The target is a sporulation protein from Lachnotalea sp. AF33-28.

Target sequence: MIKGGAALFDAVQIYMNGNQSLYIENYKGLIHYTDQLIRIQAKKYKISVVGQELNIAAYTNEEMQITGFITDIRFEY

Starting antibody Fv, numbered sequentially along each chain: VH: EVQLVQSGAEVKKPGESLKISCKGSGYNHAGIAIGWVRQMPGKGLEWMGIINPYESETRYSPSFQGQVTISADKSISTAYLQWSSLKASDTAMYYCARGINLDNETDFWGQGTLVTVSS VL: DIVMTQSPDSLAVSLGERATINCKSSQSLFDEEFKENGLAWYQQKPGQPPKLLIYWSDDQESGVPDRFSGSGSGTDFTLTISSLQAEDVAVYYCQQGLGKPLTFGQGTKVEIK

Computed backbone of the complex, before any changes:
Amino acid sequence: MIKGGAALFDAVQIYMNGNQSLYIENYKGLIHYTDQLIRIQAKKYKISVVGQELNIAAYTNEEMQITGFITDIRFEY
Amino acid sequence: EVQLVQSGAEVKKPGESLKISCKGSGYNHAGIAIGWVRQMPGKGLEWMGIINPYESETRYSPSFQGQVTISADKSISTAYLQWSSLKASDTAMYYCARGINLDNETDFWGQGTLVTVSS
Amino acid sequence: DIVMTQSPDSLAVSLGERATINCKSSQSLFDEEFKENGLAWYQQKPGQPPKLLIYWSDDQESGVPDRFSGSGSGTDFTLTISSLQAEDVAVYYCQQGLGKPLTFGQGTKVEIK
């Protein structure tokens, strides 16, 4: 579990509760949002969250919560 | 399924007020911006402004600043575009669209609301 | 404001042939932070709202046919339809997302020859 310290580094921090809830910090913003794909921009890469019934339950300047049935998380450079 | 459904066509006279709506469904609206685009008859697309309901922030393109009001009601997932006093030059198709890709583009568009202003 | 200029204004292409639309911006659209060009392409069919085809100059939006591709960088960009289909008759717009306000090109009408 990685939390805190993101403001000093370029890395995105991801915390998962099983495969049904994902919290993400230190992102730049949202690229795509469907119930099967949520794609997030980080500084040096994009993160694709793939699954079913995906939903952004919370989305602020600091933190995003994704819920649903997550099957895949890909880092794309 | 993501949908943006706009209010129906309007026929108005100069000087009248108008408020048109854009209701979103099929996604959580928190933090997701809605923009408005004007298309005058036979012309191209013009960006009017955008509202981010989480931040309660509205940003207008300079030519529309002070000419229209963009607002939202999060409780019913609805964004609005309004004029206090319409002009004949406001005759156009108005689209709402969901902001995506860091609010740089729009992925889902409403069907459009035709506003006709004539005396 | 960043001015977007498309060429040609209209284009007639035979079915199955390649269509090429150019877009020039008044300043570079390269975003140094993300190493991407802030350029999008939209398709607008008669009587319909615009549809997003391409973002970040060359990334295809979900559900867009493979025959649509974007290329270019800096100030010069191209939308290519590799094999024109009847349903591709539309007006195509480029749009910059780097500067505010967001701005569109004037549009390119694509027709069947």

All structures and binding effects described here were computed, and none was measured.

The first mutant had tyrosine in place of light-chain Glu33 in CDR-L1. The glutamate's contacts were unknown, because the starting antibody could not be placed reliably on the target. Predicted binding was weaker, and the placement stayed too uncertain to suggest why.

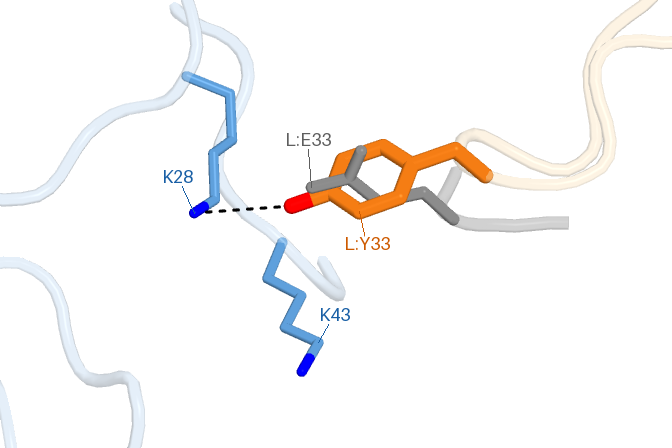
Tyrosine in place of light-chain Glu33 near target Lys28 and Lys43, with the old side chain gray, the new one orange and target residues blue. Dashes in these pictures mark polar contacts in a single prediction; a bond that most other predictions lack is treated as absent in the text.

Next came tyrosine in place of heavy-chain Leu102 in CDR-H3, likewise without known partners. This mutation was predicted to be harmful. The model again settled on no dependable binding mode, and leucine stayed.

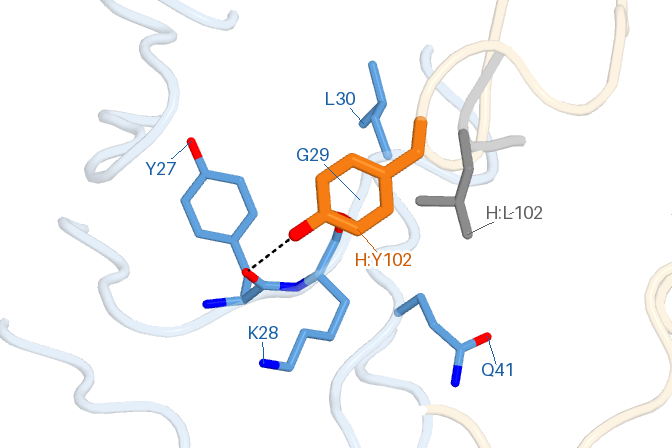
Tyrosine in place of heavy-chain Leu102, with target Tyr27, Lys28, Gly29, Leu30 and Gln41.

Glycine in place of light-chain Glu61 removed a charged CDR-L2 side chain whose contacts were also undefined. It was expected to reduce affinity. With the complex still unresolved, no cause could be assigned, and the starting antibody remained the parent sequence.

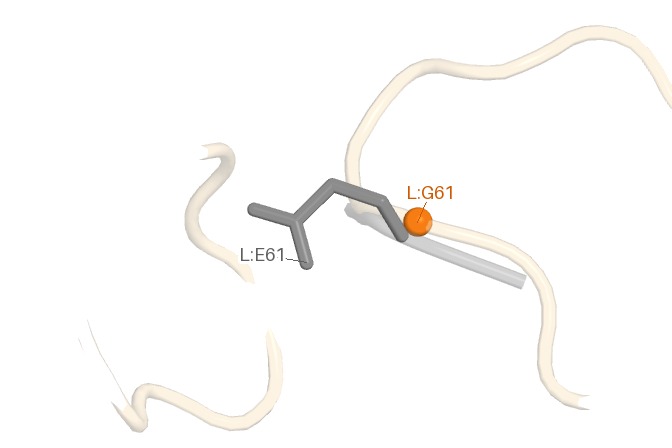
Glycine in place of light-chain Glu61, with no target residue near enough to show.

Valine in place of heavy-chain Gly31 added a small branched side chain to CDR-H1, where no contacts had been established. Predicted binding was stronger, and this mutant became the parent sequence. A defined complex emerged, with the valine against target Tyr33, Ile56 and Tyr59. It probably supplied nonpolar surface that glycine could not offer this hydrophobic patch, and it may also have stiffened the loop.

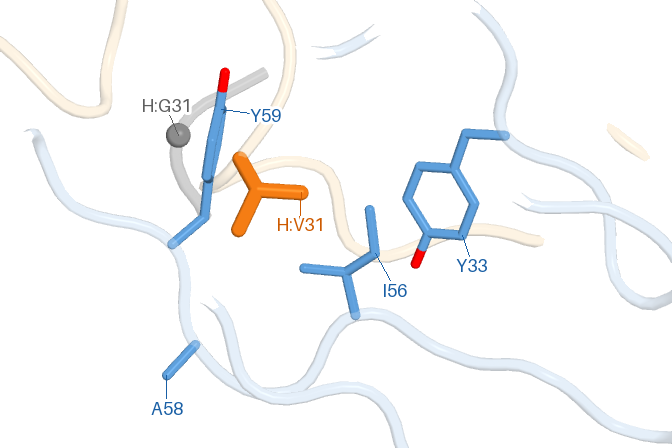
Valine in place of heavy-chain Gly31, with target Tyr33, Ile56, Ala58 and Tyr59.

The next mutant combined leucine in place of heavy-chain Ile100, methionine in place of heavy-chain Asp103, aspartate in place of heavy-chain Glu105 and leucine in place of light-chain Ser62. Ile100 had only grazed target Leu30 and Ile31, and the others had no lasting contact. The modelled interface improved greatly, and all four were carried forward.

The antibody shifted on the target. Heavy-chain Leu100 nestled against target Leu30, Ile31 and His32, with its backbone hydrogen-bonded to target Tyr59, and light-chain Leu62 also reached His32. The new methionine and aspartate stayed off the target. Elsewhere in the heavy chain, Val2 met target Thr34, Ile32 met target Tyr59, and Asn101 now bonded to the target Leu30 backbone through its side chain instead of its own backbone. Heavy-chain Val31 and Tyr54 lost their packing with target Tyr33 and Tyr59, respectively. Closer hydrophobic contact by the two leucines was a plausible cause, though no mutation was tested alone.

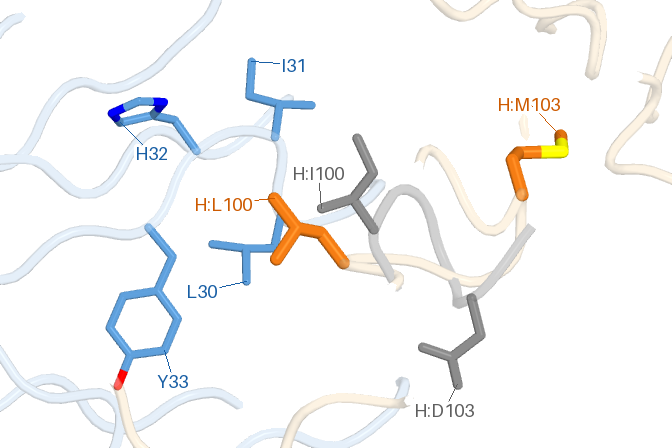
Leucine in place of heavy-chain Ile100 and methionine in place of heavy-chain Asp103, with target Leu30, Ile31, His32 and Tyr33.

Four heavy-chain mutations followed: tryptophan in place of Tyr27, aspartate in place of Tyr54, asparagine in place of Arg98 and histidine in place of Leu100. Tyr27 had leaned on target Tyr33, Tyr54 on target Thr60, and Arg98 had hydrogen-bonded to the target Tyr33 backbone, while Leu100 lay along target residues 30 to 32. The set was predicted to destabilize the complex severely, and no reliable binding mode remained. Disturbing so many contacts at once may have been too much, but the blame could not be divided.

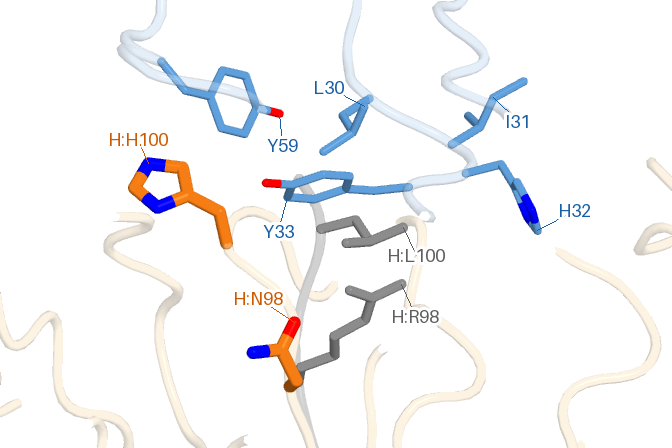
Histidine in place of heavy-chain Leu100 and asparagine in place of heavy-chain Arg98, with target Leu30, Ile31, His32, Tyr33 and Tyr59.

Serine in place of heavy-chain Gly99 altered a CDR-H3 residue that had no regular contact with the target. It was expected to enhance affinity and joined the parent sequence. The serine made no contact either, but neighboring Leu100 gained packing with target Tyr33, while heavy-chain Leu102 lost its contact with target Asn61. Serine allows fewer backbone shapes than glycine, so it may have steadied the loop.

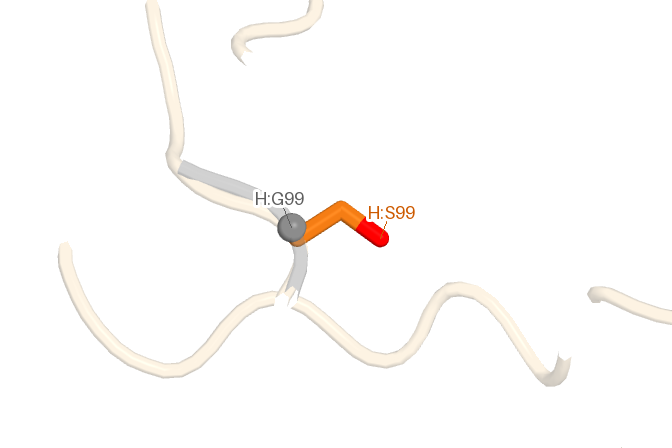
Serine in place of heavy-chain Gly99, with no target residue near enough to show.

Glutamate in place of heavy-chain Gly26 changed a CDR-H1 position that had just brushed target Asp35. The modelled interface deteriorated, and glycine was kept. The new carboxylate sat close to that of Asp35, and repulsion between them was the likely cause. Backbone hydrogen bonds from heavy-chain Asn28 to target Tyr33 and from light-chain Phe34 to target Lys28 also disappeared.

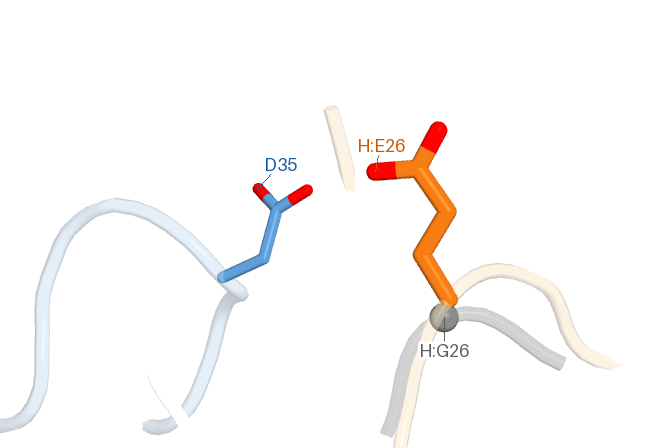
Glutamate in place of heavy-chain Gly26, with target Asp35.

Another mutant paired aspartate in place of heavy-chain Leu100 with leucine in place of light-chain Tyr55, a framework residue. Leu100 had covered target residues 30 to 33, and Tyr55 had rested on target Ile31. Predicted binding was much weaker, so both were dropped. The aspartate touched target Leu30 and hydrogen-bonded to target Tyr59, but left residues 31 to 33, and the new leucine hardly reached Ile31. Light-chain Trp56 lost Ile31 too, the heavy-chain Asn101 hydrogen bond broke, and so did a salt bridge between light-chain Glu36 and target Lys28. New packing by heavy-chain Val31 and Leu102 did not compensate. Uncovering Ile31 and bringing a charge into nonpolar surroundings could both have contributed.

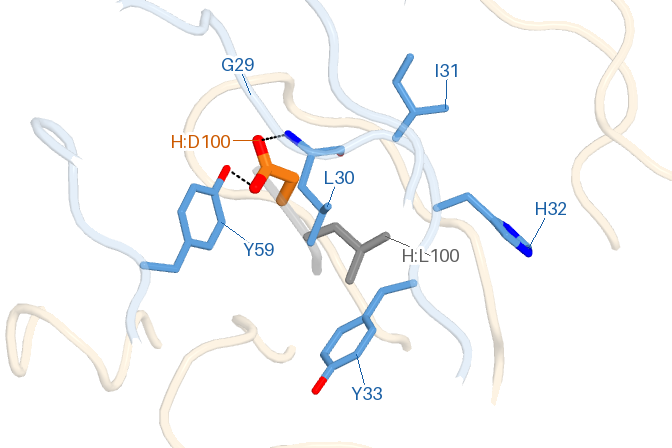
Aspartate in place of heavy-chain Leu100, with target Gly29, Leu30, Ile31, His32, Tyr33 and Tyr59.

Tryptophan in place of heavy-chain Leu100 was then tried alone, at the same site along target residues 30 to 33. It was predicted to be very harmful and was discarded. The tryptophan made no persistent contact with the target. Heavy-chain Asn101 lost its bond to target Leu30, and light-chain Phe34 and Glu36 lost theirs to target Lys28, although heavy-chain Leu102 reached target Gly29 and light-chain Glu61 bonded to target His32. The indole was probably too bulky for the space that leucine filled, so hydrophobicity alone did not seem to be enough.

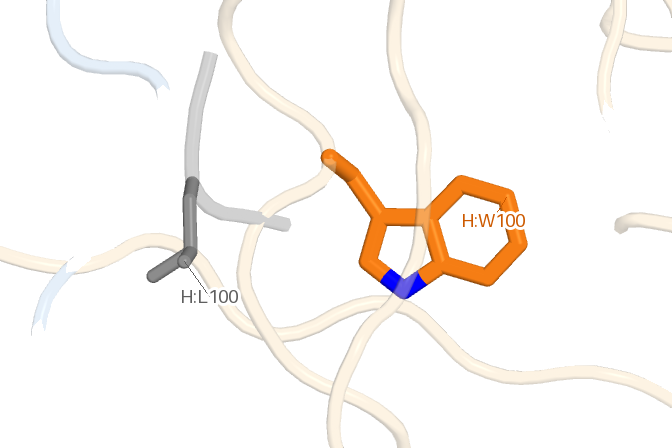
Tryptophan in place of heavy-chain Leu100, with no target residue near enough to show.

The following mutant had phenylalanine in place of heavy-chain Leu100, glycine in place of heavy-chain Asn101, threonine in place of heavy-chain Met103 and tyrosine in place of light-chain Phe34. Leu100 and Asn101 had held the target strand around Leu30, Met103 had no partner, and Phe34 had touched and backbone-bonded to target Lys28. Together these were expected to reduce affinity sharply, and none was kept. Phe100 still met target Leu30, Ile31 and Tyr33, but lacked the His32 contact and the backbone bond to Tyr59. Gly101 and Thr103 touched nothing, and Tyr34 kept only the packing with Lys28. New polar contacts from the light chain to target Lys28 and Arg39 apparently could not make up for the lost hydrogen bonds and a poorer CDR-H3 fit.

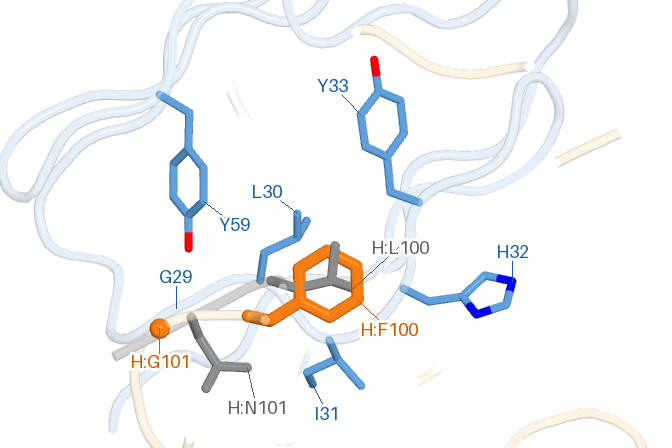
Phenylalanine in place of heavy-chain Leu100 and glycine in place of heavy-chain Asn101, with target residues Gly29 to Tyr33 and Tyr59.

Tyrosine in place of heavy-chain Asn28 came with glutamate in place of light-chain Asp59. Asn28 had hydrogen-bonded to target Tyr33 through its backbone and to the target Ile56 backbone through its side chain, and Asp59 had formed a salt bridge with target Lys46. The pair was predicted to destabilize the complex and was set aside. Glutamate preserved the salt bridge. Tyrosine kept the Tyr33 bond but traded the Ile56 bond for contact with target Ala57, and heavy-chain Leu100 slipped off Tyr33. Loss of the asparagine's hydrogen bond seemed the likelier cause, though it was not isolated.

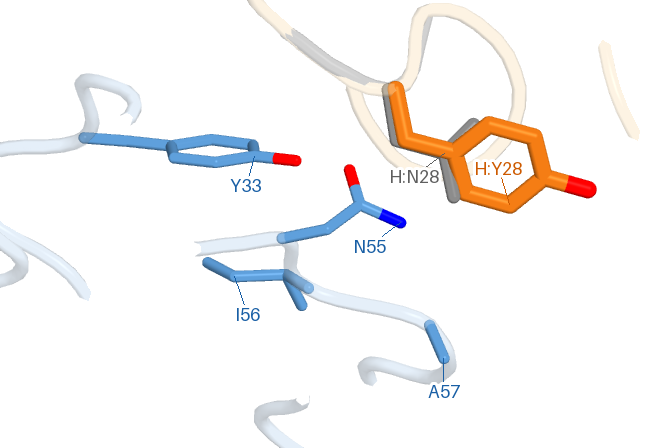
Tyrosine in place of heavy-chain Asn28, with target Tyr33, Asn55, Ile56 and Ala57.

The next combination put glutamine in place of heavy-chain Ile32, phenylalanine in place of heavy-chain Leu100, asparagine in place of light-chain Lys35 and serine in place of light-chain Leu62. Ile32 had contacted target Tyr33 and Tyr59, Leu100 had spanned target residues 30 to 33, Lys35 had skimmed target Lys28, and Leu62 had lain against target His32 and Arg39. The modelled interface deteriorated badly, leaving no trustworthy placement, and the parent sequence stood. Replacing aliphatic contacts with polar or bulkier groups probably undermined the packing on both chains.

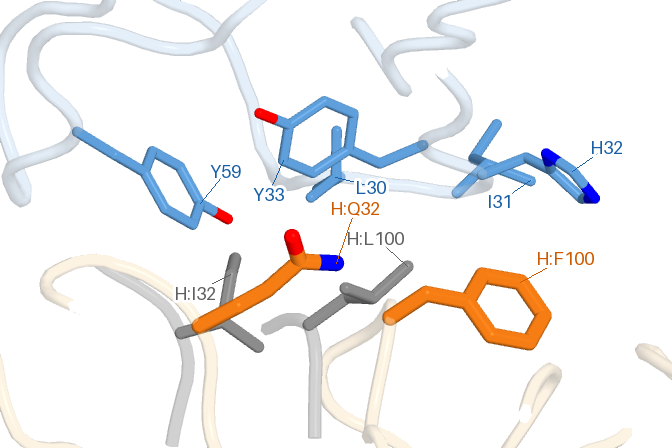
Phenylalanine in place of heavy-chain Leu100 and glutamine in place of heavy-chain Ile32, with target Leu30, Ile31, His32, Tyr33 and Tyr59.

Threonine in place of heavy-chain Ile34 and phenylalanine in place of light-chain Leu102 changed CDR-H1 and CDR-L3 residues that had not engaged the target. The pair was predicted to be helpful and entered the parent sequence. Neither new residue engaged the target, and heavy-chain Leu100 actually lost contact with target His32 and Tyr33. The contacts did not explain the gain, which may have arisen within the antibody.

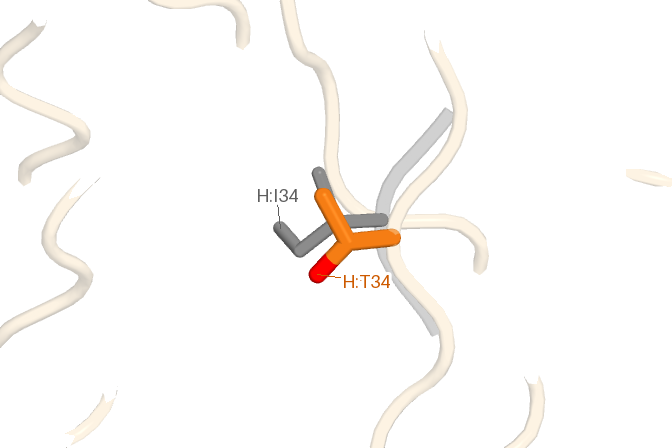
Threonine in place of heavy-chain Ile34, with no target residue near enough to show.

The heavy chain then received serine in place of Asn28, glycine in place of Tyr54, glutamine in place of Arg98 and tyrosine in place of Leu100. Asn28 had bonded to target Tyr33 and Ile56, Tyr54 had lightly touched target Tyr59 and Thr60, Arg98 had both contacted and bonded to target Tyr33, and Leu100 had sat on target Leu30 and Ile31. Predicted binding was far weaker, and the mutant was rejected. It could not be positioned with confidence, perhaps because hydrogen-bonding side chains were shortened just as a large ring arrived at position 100.

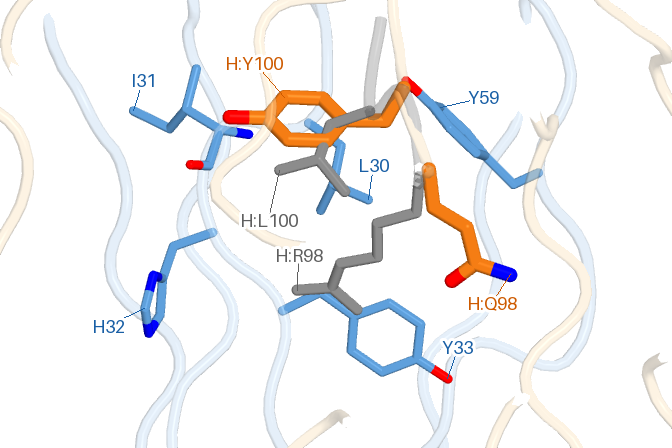
Tyrosine in place of heavy-chain Leu100 and glutamine in place of heavy-chain Arg98, with target Leu30, Ile31, His32, Tyr33 and Tyr59.

Glycine in place of heavy-chain Asn101, this time alone, removed the amide that had bonded to the target Leu30 backbone. It was expected to reduce affinity, so asparagine stayed. Glycine made no contact, and the salt bridge from light-chain Asp59 to target Lys46 was lost. Heavy-chain Leu100 regained target His32 and heavy-chain Leu102 reached target Lys28 and Gly29, but this extra packing seemed a poor substitute for a well-placed hydrogen bond.

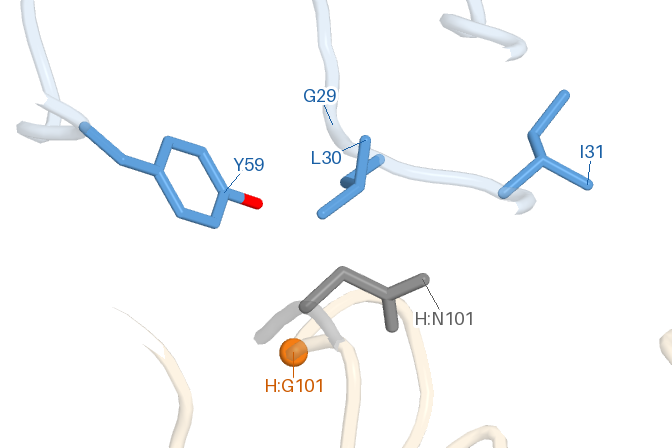
Glycine in place of heavy-chain Asn101, with target Gly29, Leu30, Ile31 and Tyr59.

Tyrosine in place of light-chain Phe34, also alone, added a hydroxyl to a ring that had rested against target Lys28. The mutation was predicted to be harmless but brought no clear gain, and it was not adopted. Tyrosine kept the packing and made a backbone hydrogen bond to Lys28, as phenylalanine had in earlier models. Either ring appeared to suit the lysine's long side chain.

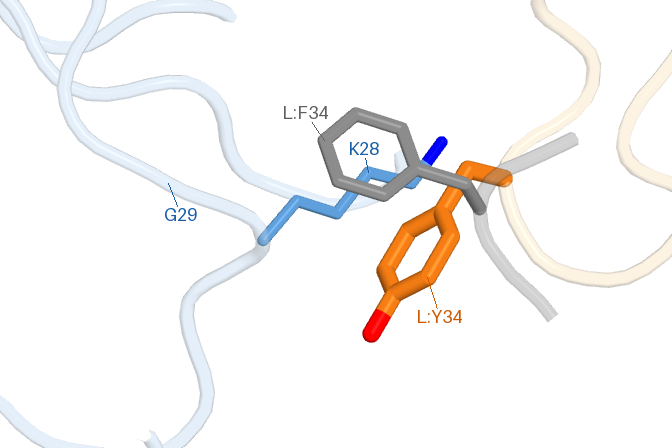
Tyrosine in place of light-chain Phe34, with target Lys28 and Gly29.

The best design therefore carried the new heavy-chain residues Val31, Thr34, Ser99, Leu100, Met103 and Asp105, with light-chain Leu62 and Phe102. Its predicted binding was far stronger than the starting antibody's, and its interface was modelled with confidence.

Final sequence: VH: EVQLVQSGAEVKKPGESLKISCKGSGYNHAVIATGWVRQMPGKGLEWMGIINPYESETRYSPSFQGQVTISADKSISTAYLQWSSLKASDTAMYYCARSLNLMNDTDFWGQGTLVTVSS VL: DIVMTQSPDSLAVSLGERATINCKSSQSLFDEEFKENGLAWYQQKPGQPPKLLIYWSDDQELGVPDRFSGSGSGTDFTLTISSLQAEDVAVYYCQQGLGKPFTFGQGTKVEIK

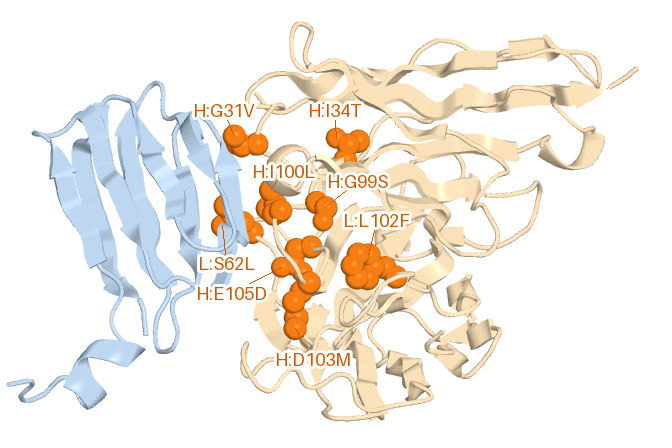
The whole final complex, with the target pale blue, the antibody pale orange and side chains that differ from the start as orange spheres.

The predictions favored a binder that covered the target strand from Lys28 to Thr34 and the nearby Ile56 and Tyr59 with closely fitting nonpolar side chains. In the heavy chain, that meant valine at 31 against Ile56 and Tyr59, Tyr27 and Ile32 against Tyr33, and leucine at 100 against Leu30 and Ile31. In the light chain, Tyr55 and Trp56 covered target Ile31, Leu62 covered His32, and either phenylalanine or tyrosine at 34 suited Lys28.

The favored polar contacts ran from heavy-chain Asn28, Arg98 and Asn101 to the target backbone at Ile56, Tyr33 and Leu30, respectively, though only Asn101 was tested alone. An acidic residue at light-chain 59 paired with target Lys46. Away from the contacts, the models preferred serine to glycine at heavy-chain 99. They argued against an acidic side chain beside target Asp35, against removing the backbone-binding amides, and against aromatic or charged residues at heavy-chain 100, where tryptophan alone, and every combination that replaced the leucine, gave much weaker predicted binding.